Interviewer: The target is a diguanylate cyclase from Desulfofervidus auxilii.

Target sequence: MAVLDPYRIEDGNKIQEQLINEVYELRRQVAELKKIVIEYKKLEEKLKYLSFHDSLTGLYNRNYFEEEMKRLNTTRKYPVGIIIIDIDNLKFVNDTFGHVKGDELIKYVANILSSIFRKEDVVARIGGDEFAVILPNVNEKIVQSLCKRIKDNCNRNNNPLKVSVSLGYDIQYGQYKDIKEVFKMADSRMYKDKNGKKWAGS

Starting binder sequence: MPESLSGLSPAEARERILRVAGRFLSAKRSGDGAELEAAREEFAPLYAEYTPRQMLAVLEESPDADPDNLAFFRDYVERR

Backbone model:
């Protein structure tokens, strides 16, 4: 660009036109960058969702559940209930009827759990055939009622394949029993429920 | 006509379990996809009425049970 003299009328007009064009181009670039920022934020939100949710069921995943247990160790808000749920015979269903049918069974149980528990409850798939629920501010009667509702909904559904779950629970009433011990006890009780079915032929 | 197991005698139920489980395992060994799918459709009503433990118990009482069929069900019943 030749050197312009802003005190010449003709050069002043050229400088003004150059500035107008530059402002127009910068505004175009700002609009484009705003669009890119919006798209980048959408991708970031999707990545965050995938980091905390199970892709098959849409429930929270194991990572989210473990982070929530860590948070509960510091909040000291009692009582807190934990329910562990395991799908009976899922390996048999997968090996016999195929993984598509196994996935359908997993989604079916996930939908039952979503219908029973509230938004403030944490409902997660923590393993291939395992689900876990964290229940803030519950007593044993309420937890027992929820466990019964889970089994009743599984038993009376018209799924083409049998829907059956084993479950166990425990409740944290105070800091002398941390949430990891509550989880371990719930898991142990779920395992006892599962083993009772194996030996009873149910 | 739906095939209900609830109306069958113990002997009829045993024969049905043997035939359906045998068909499934034969189809699985052969790798015939169409036969495997047909066998699965026939197997689903059994699973709706019997657990693997119950089916194994029926098969173990039968002199005609294929050892491979017994081993298949034992893998799911006796695992701890």
């Amino acid at each position: 660009m030749a050197v312009l003299d802003p005190y010449r009328i003709e050069d002043g007009n050229k400088i003004q036109e150059q500035l107008i064009n530059e402002v127009y181009e910068l505004r175009r670039q700002v609009a484009e960058l705003k669009k890119i920022v919006i798209e980048y934020k959408k991708l970031e939100e999707k990545l965050k969702y995938l980091s905390f949710h199970d892709s098959l069921t849409g429930l929270y995943n194991r990572n989210y559940f473990e982070e929530e247990m860590k948070r509960l160790n510091t909040t000291r808000k009692y009582p807190v209930g934990i329910i562990i749920i395991d799908i009976d015979n899922l390996k048999f269903v997968n090996d016999t009827f195929g993984h598509v049918k196994g996935d359908e069974l997993i989604k079916y149980v996930a939908n039952i759990l979503s219908s029973i528990f509230r938004k403030e409850d944490v409902v997660a798939r923590i393993g291939g055939d395992e689900f876990a629920v964290i229940l803030p501010n519950v007593n044993e009667k309420i937890v027992q009622s929820l466990c019964k509702r889970i089994k009743d909904n599984c038993n009376r559904n018209n799924n083409p394949l049998k829907v059956s779950v084993s479950l166990g629970y425990d409740i944290q009433y105070g800091q002398y029993k941390d949430i990891k011990e509550v989880f371990k006890m719930a898991d142990s009780r779920m395992y006892k429920d599962k083993n009772g079915k194996k030996w009873a032929g149910s | 006509m739906p095939e209900s197991l609830s109306g069958l005698s113990p002997a009829e139920a045993r024969e049905r379990i043997l035939r359906v489980a045998g068909r499934f395992l034969s189809a699985k060994r052969s790798g015939d996809g169409a036969e495997l799918e047909a066998a699965r459709e026939e197997f689903a009503p059994l699973y709706a009425e019997y657990t693997p433990r119950q089916m194994l118990a029926v098969l173990e009482e039968s002199p005609d049970a294929d050892p491979d069929n017994l081993a298949f069900f034992r893998d799911y019943v006796e695992r701890r």

Designer: Every structure and binding effect discussed here is a computed prediction, with no measurement behind it.

Interviewer: What does V58L do to the binder?

Designer: Predicted affinity falls sharply. V58, in the binder's third helix, has no lasting contact with the target, yet with the slightly larger leucine the binder cannot be placed reliably. The contacts don't explain this. The starting design remains the running best.

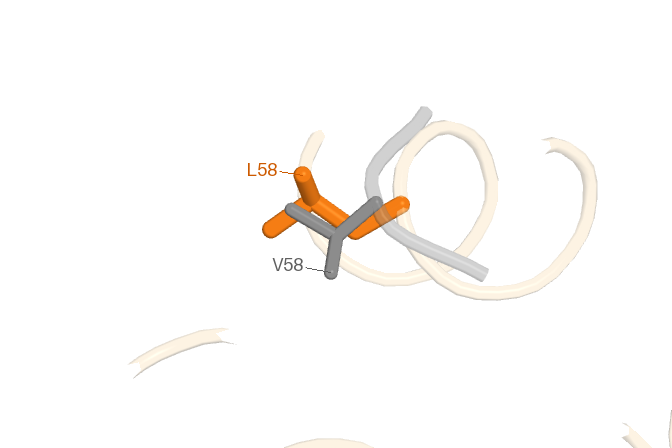
V58L overlaid on the earlier pose, with the old side chain gray and the new one orange; target residues, blue in these close-ups, are too distant to appear. Throughout, dashed lines are the polar contacts of just the one model drawn; the text goes by what most predictions agree on, which may be fewer bonds.

Interviewer: What about F24N/Y76N?

Designer: This mutant is computed to be strongly unfavorable and is dropped. F24, in the first helix, rests against target T96. Y76, in the fourth, lies against target K91, F92 and D95 and hydrogen-bonds to D95. With asparagines, no dependable binding mode emerges. Trading two rings for small polar groups probably sacrifices buried surface, but their effects can't be separated.

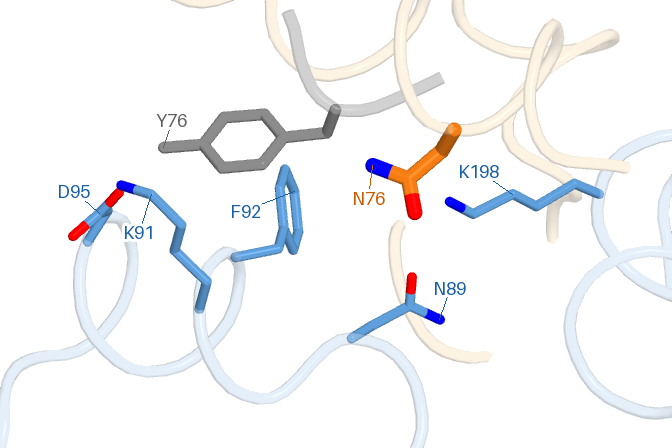
Y76N overlaid on the earlier pose, near target N89, K91, F92, D95 and K198.

Interviewer: How does Y47F/Q54E/Y76M fare?

Designer: Computed binding goes down, so the start stays. Y47, in the second helix, reaches target N89, F92, V93, F97 and K162, while Q54, in the third, has no regular partner. The mutant removes a hydroxyl at 47, adds a negative charge at 54 and gives up the side chain that bonds to target D95. Its placement is uncertain, and any of these could be responsible.

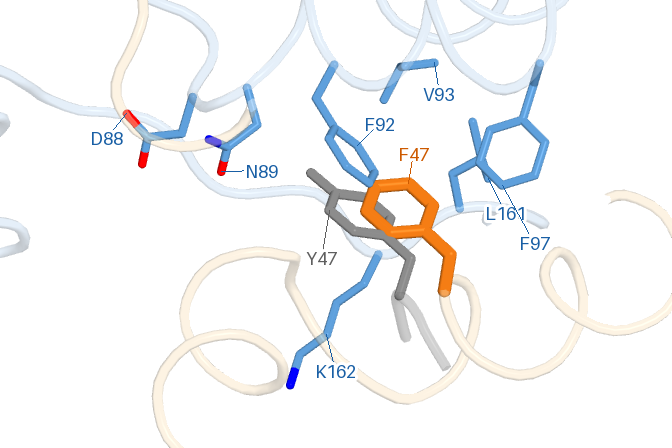
Y47F with target residues including N89, F92, V93, F97 and K162.

Interviewer: And K28Y?

Designer: It brings a large fall in predicted affinity and isn't kept. K28, in the first helix, only grazes target D95, and the tyrosine version has no trustworthy docking position. A flexible, positive lysine may suit that acidic neighbor better than a bulky ring does.

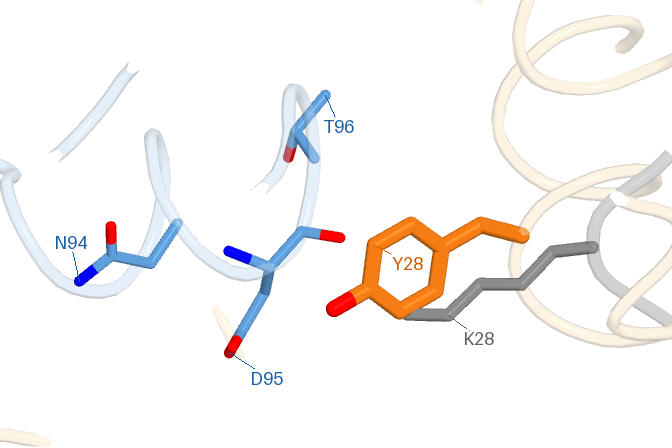
K28Y overlaid on the earlier pose, beside target N94, D95 and T96.

Interviewer: What happens with P52M?

Designer: Computed binding goes far down, and we stay with the start. P52, at the beginning of the third helix, nestles against target N89 and F92. With methionine, the complex has no clear arrangement. Proline's compact ring probably both fits this spot and steadies the backbone, which a long, flexible side chain would do less well.

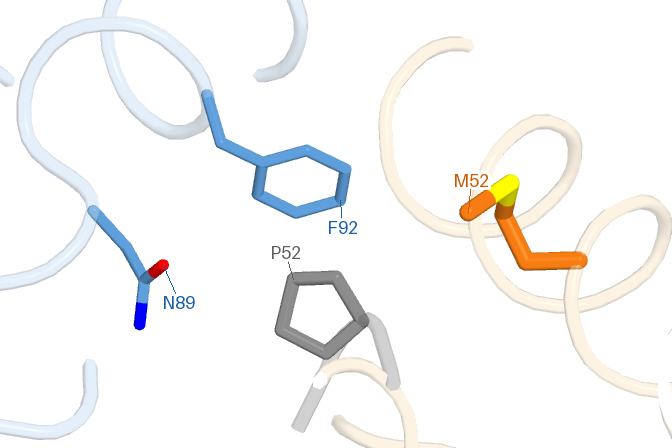
P52M overlaid on the earlier pose, next to target N89 and F92.

Interviewer: How about K28H/A48S/F73I?

Designer: The combination is computed to be very unfavorable and is set aside. K28 and A48 just brush target D95 and K162, respectively, while F73, in the fourth helix, leans on target F92. The mutant can't be positioned with confidence. Losing the lysine's charge or the aromatic contact could matter, but neither is isolated here.

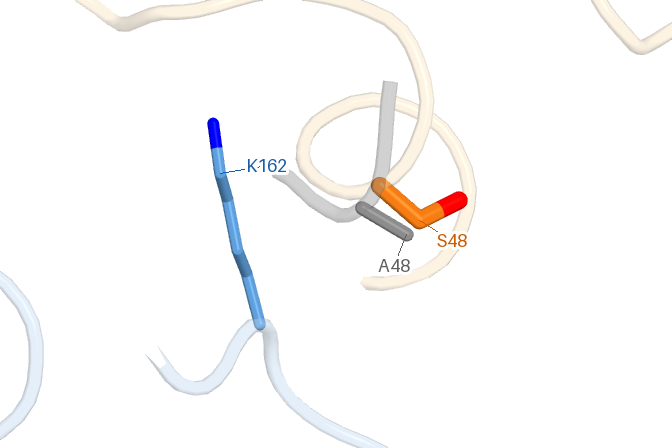
A48S overlaid on the earlier pose, near target K162.

Interviewer: What does Y76V do?

Designer: Predicted affinity rises greatly, making this the running best. Valine still meets target K91, F92 and D95, though tyrosine's hydrogen bond is gone. Binder F72 now reaches target D95, and binder D75 comes near that same negative charge, while binder Y47 loses touch with target F97. My inference is that a compact side chain lets the fourth helix settle more snugly, outweighing the lost bond.

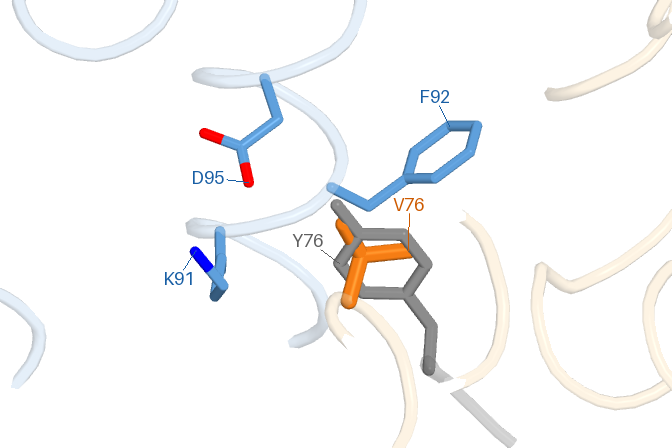
Y76V with target K91, F92 and D95.

Interviewer: From there, what about M55F/V76Y?

Designer: Computed binding goes down steeply, so Y76V alone remains the running best. M55, in the third helix, skims target F92, and V76 sits against K91, F92 and D95. With rings at both positions, the binding mode becomes uncertain. Restoring tyrosine undoes the previous gain and could account for the fall, so phenylalanine's share is unknown.

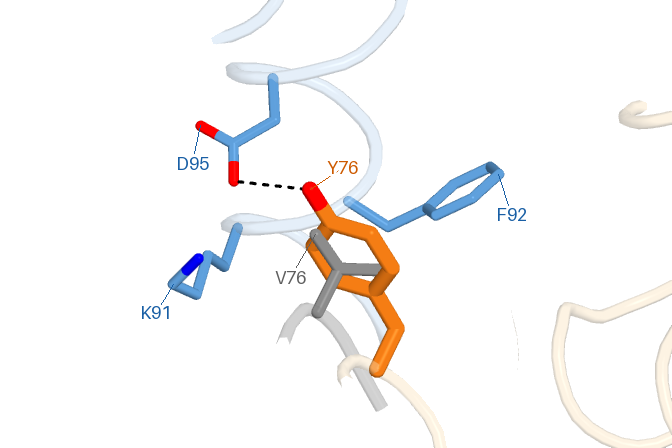
V76Y with target K91, F92 and D95.

Interviewer: And A11D/D75N?

Designer: This pair is computed to be favorable and becomes the running best. Position 11, in the first helix, makes no sustained target contact either way. D75 forms a salt bridge with target K91 but also lies near the negative D95, whereas neutral N75 touches both lightly. Relieving that repulsion may be worth more than the salt bridge, although A11D could contribute too.

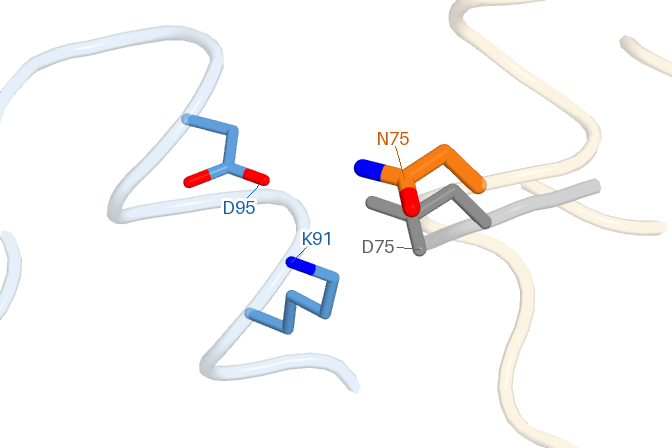
D75N with target K91 and D95.

Interviewer: What is the effect of Y50F?

Designer: Predicted affinity is essentially unchanged, so tyrosine stays. Position 50 lies in the loop between the second and third helices, and neither ring engages the target consistently. The hydroxyl seems to matter little for binding.

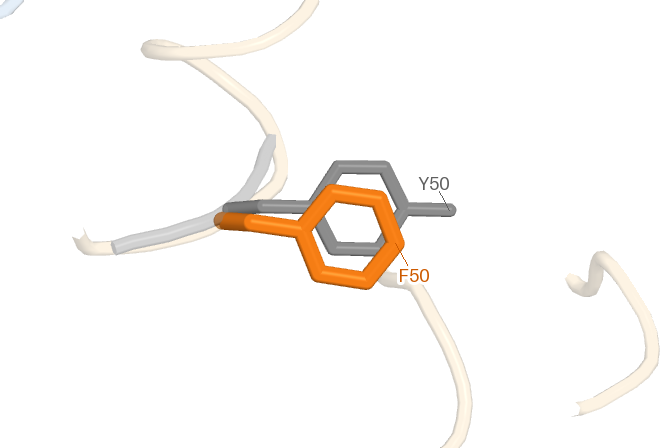
Y50F, with no target residue near enough to be drawn.

Interviewer: How does P45A/E49V/V58L turn out?

Designer: Computed binding goes up, and all three substitutions join the running best. None of these positions holds a lasting target contact before or after, and binder F73 loses its contact with target F92, so the contacts don't explain the gain. Replacing a proline within the second helix could regularize it, but that is conjecture. V58L, strongly unfavorable in the predictions for the starting design, is accommodated here, so its effect appears to depend on context.

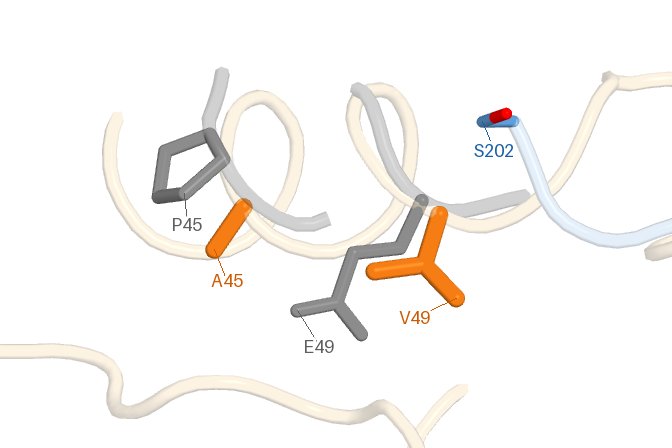
E49V and P45A, shown with target S202.

Interviewer: What about A48S by itself?

Designer: It is computed to be about neutral and isn't carried forward. At the end of the second helix, serine grazes target K162 just as alanine does, so its hydroxyl seems to add little. Binder R80 picks up a contact with target Y191, without an evident benefit.

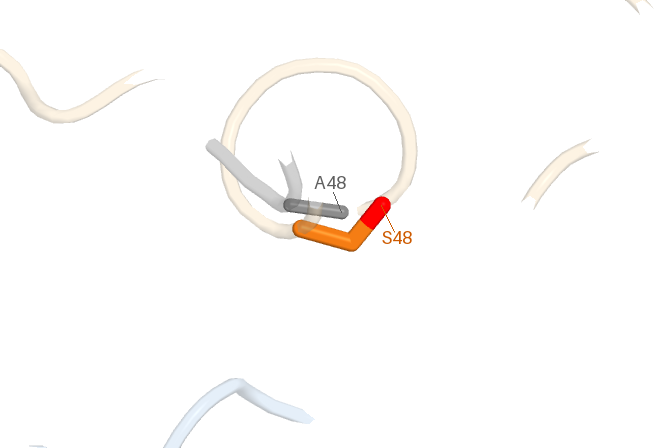
A48S, with no target residue within drawing range.

Interviewer: And A57V?

Designer: Predicted affinity holds level, and the running best stands. A57, in the third helix, has no regular partner, while valine reaches target W199. Binder R80 again meets target Y191. A nonpolar contact with tryptophan is chemically reasonable, but these may be too peripheral to count.

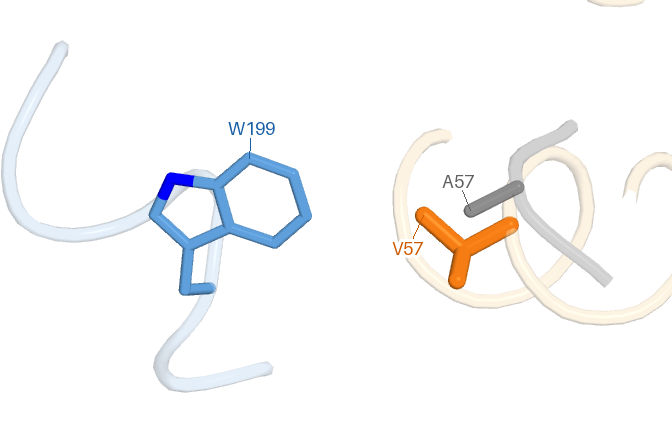
A57V beside target W199.

Interviewer: What does V49I/E78N do?

Designer: Computed binding stays about the same, so neither substitution is kept. Position 49 and position 78, in the binder's tail, both lack persistent target contacts before and after. Binder R79 gains a salt bridge with target D86, which brings no apparent net advantage.

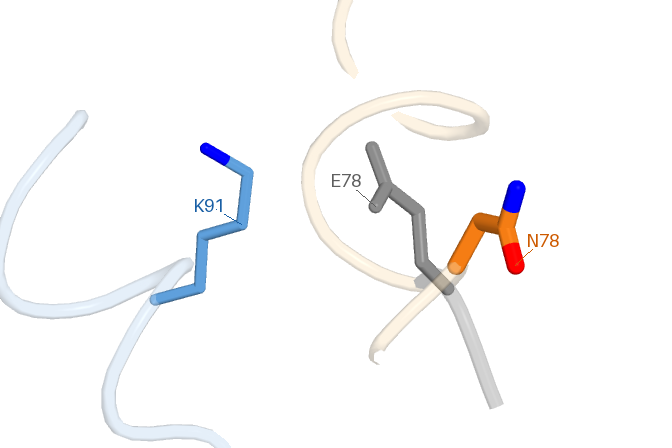
E78N with target K91.

Interviewer: How does A57Y compare with the running best?

Designer: There is no real change in predicted affinity, and alanine stays. Like alanine, tyrosine forms no stable contact with the target. Since valine is also tolerated, this position appears to have room to spare and little to gain from filling it.

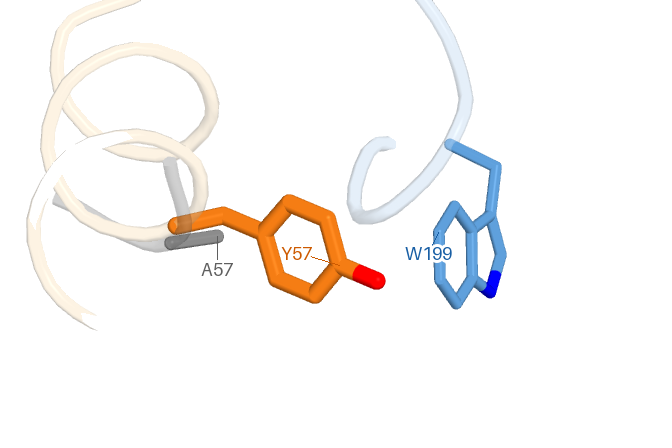
A57Y with target W199.

Interviewer: And R40Q/T51S/V76T?

Designer: Together they are computed to be roughly neutral and aren't adopted. In the second helix, Q40 keeps arginine's hydrogen bond to the backbone of target T96 and its contact with F97, suggesting the positive charge is dispensable. In the loop, S51 still brushes target K162 but loses threonine's faint touch on N89. T76, shaped much like valine, keeps target F92 and D95 but lets go of K91.

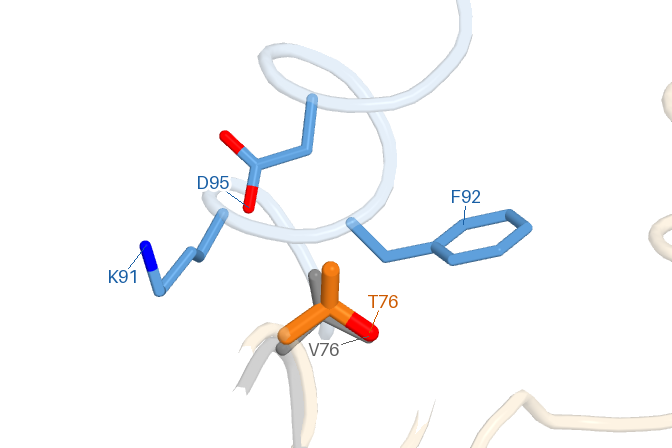
V76T with target K91, F92 and D95.

Interviewer: Which design comes out best overall?

Designer: The one carrying A11D/P45A/E49V/V58L/D75N/Y76V. Its predicted affinity is far above the start's, and its interface is modelled with confidence.

Final binder sequence: MPESLSGLSPDEARERILRVAGRFLSAKRSGDGAELEAAREEFAALYAVYTPRQMLALLEESPDADPDNLAFFRNVVERR

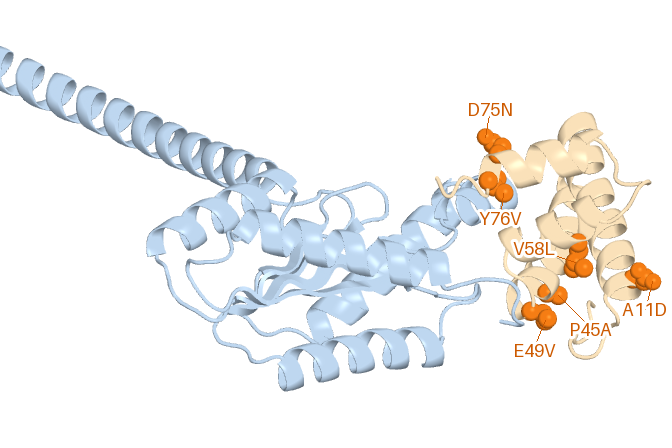
The whole final complex, with the target pale blue, the binder pale orange and side chains that differ from the start as orange spheres.

Interviewer: What does this target want from a binder?

Designer: The predictions favor a largely nonpolar surface around target F92, V93, T96 and F97. Binder F24, F43, A44, Y47 and F72 supply it, with aromatic rings doing most of the covering, and a compact P52 fits against target N89 and F92. Hydrogen bonds line the edges: binder R40 to the backbone of target T96, binder Q54 to the backbone of target A200, and the backbone of binder Y47 to target K162. At 40, glutamine appears able to do the same job.

The clearest preference is at binder position 76, where a small branched side chain is favored over tyrosine against target K91, F92 and D95. Next door, the predictions lean toward a neutral polar residue, and N75 hydrogen-bonds to target D95 in the final model, though it is only seen together with A11D.

They argue against methionine at 52 and tyrosine at 28, at least in the starting design, and more tentatively against a negative charge facing target D95. Extra bulk at 57 and small changes at 48 or 50 offer no computed gain.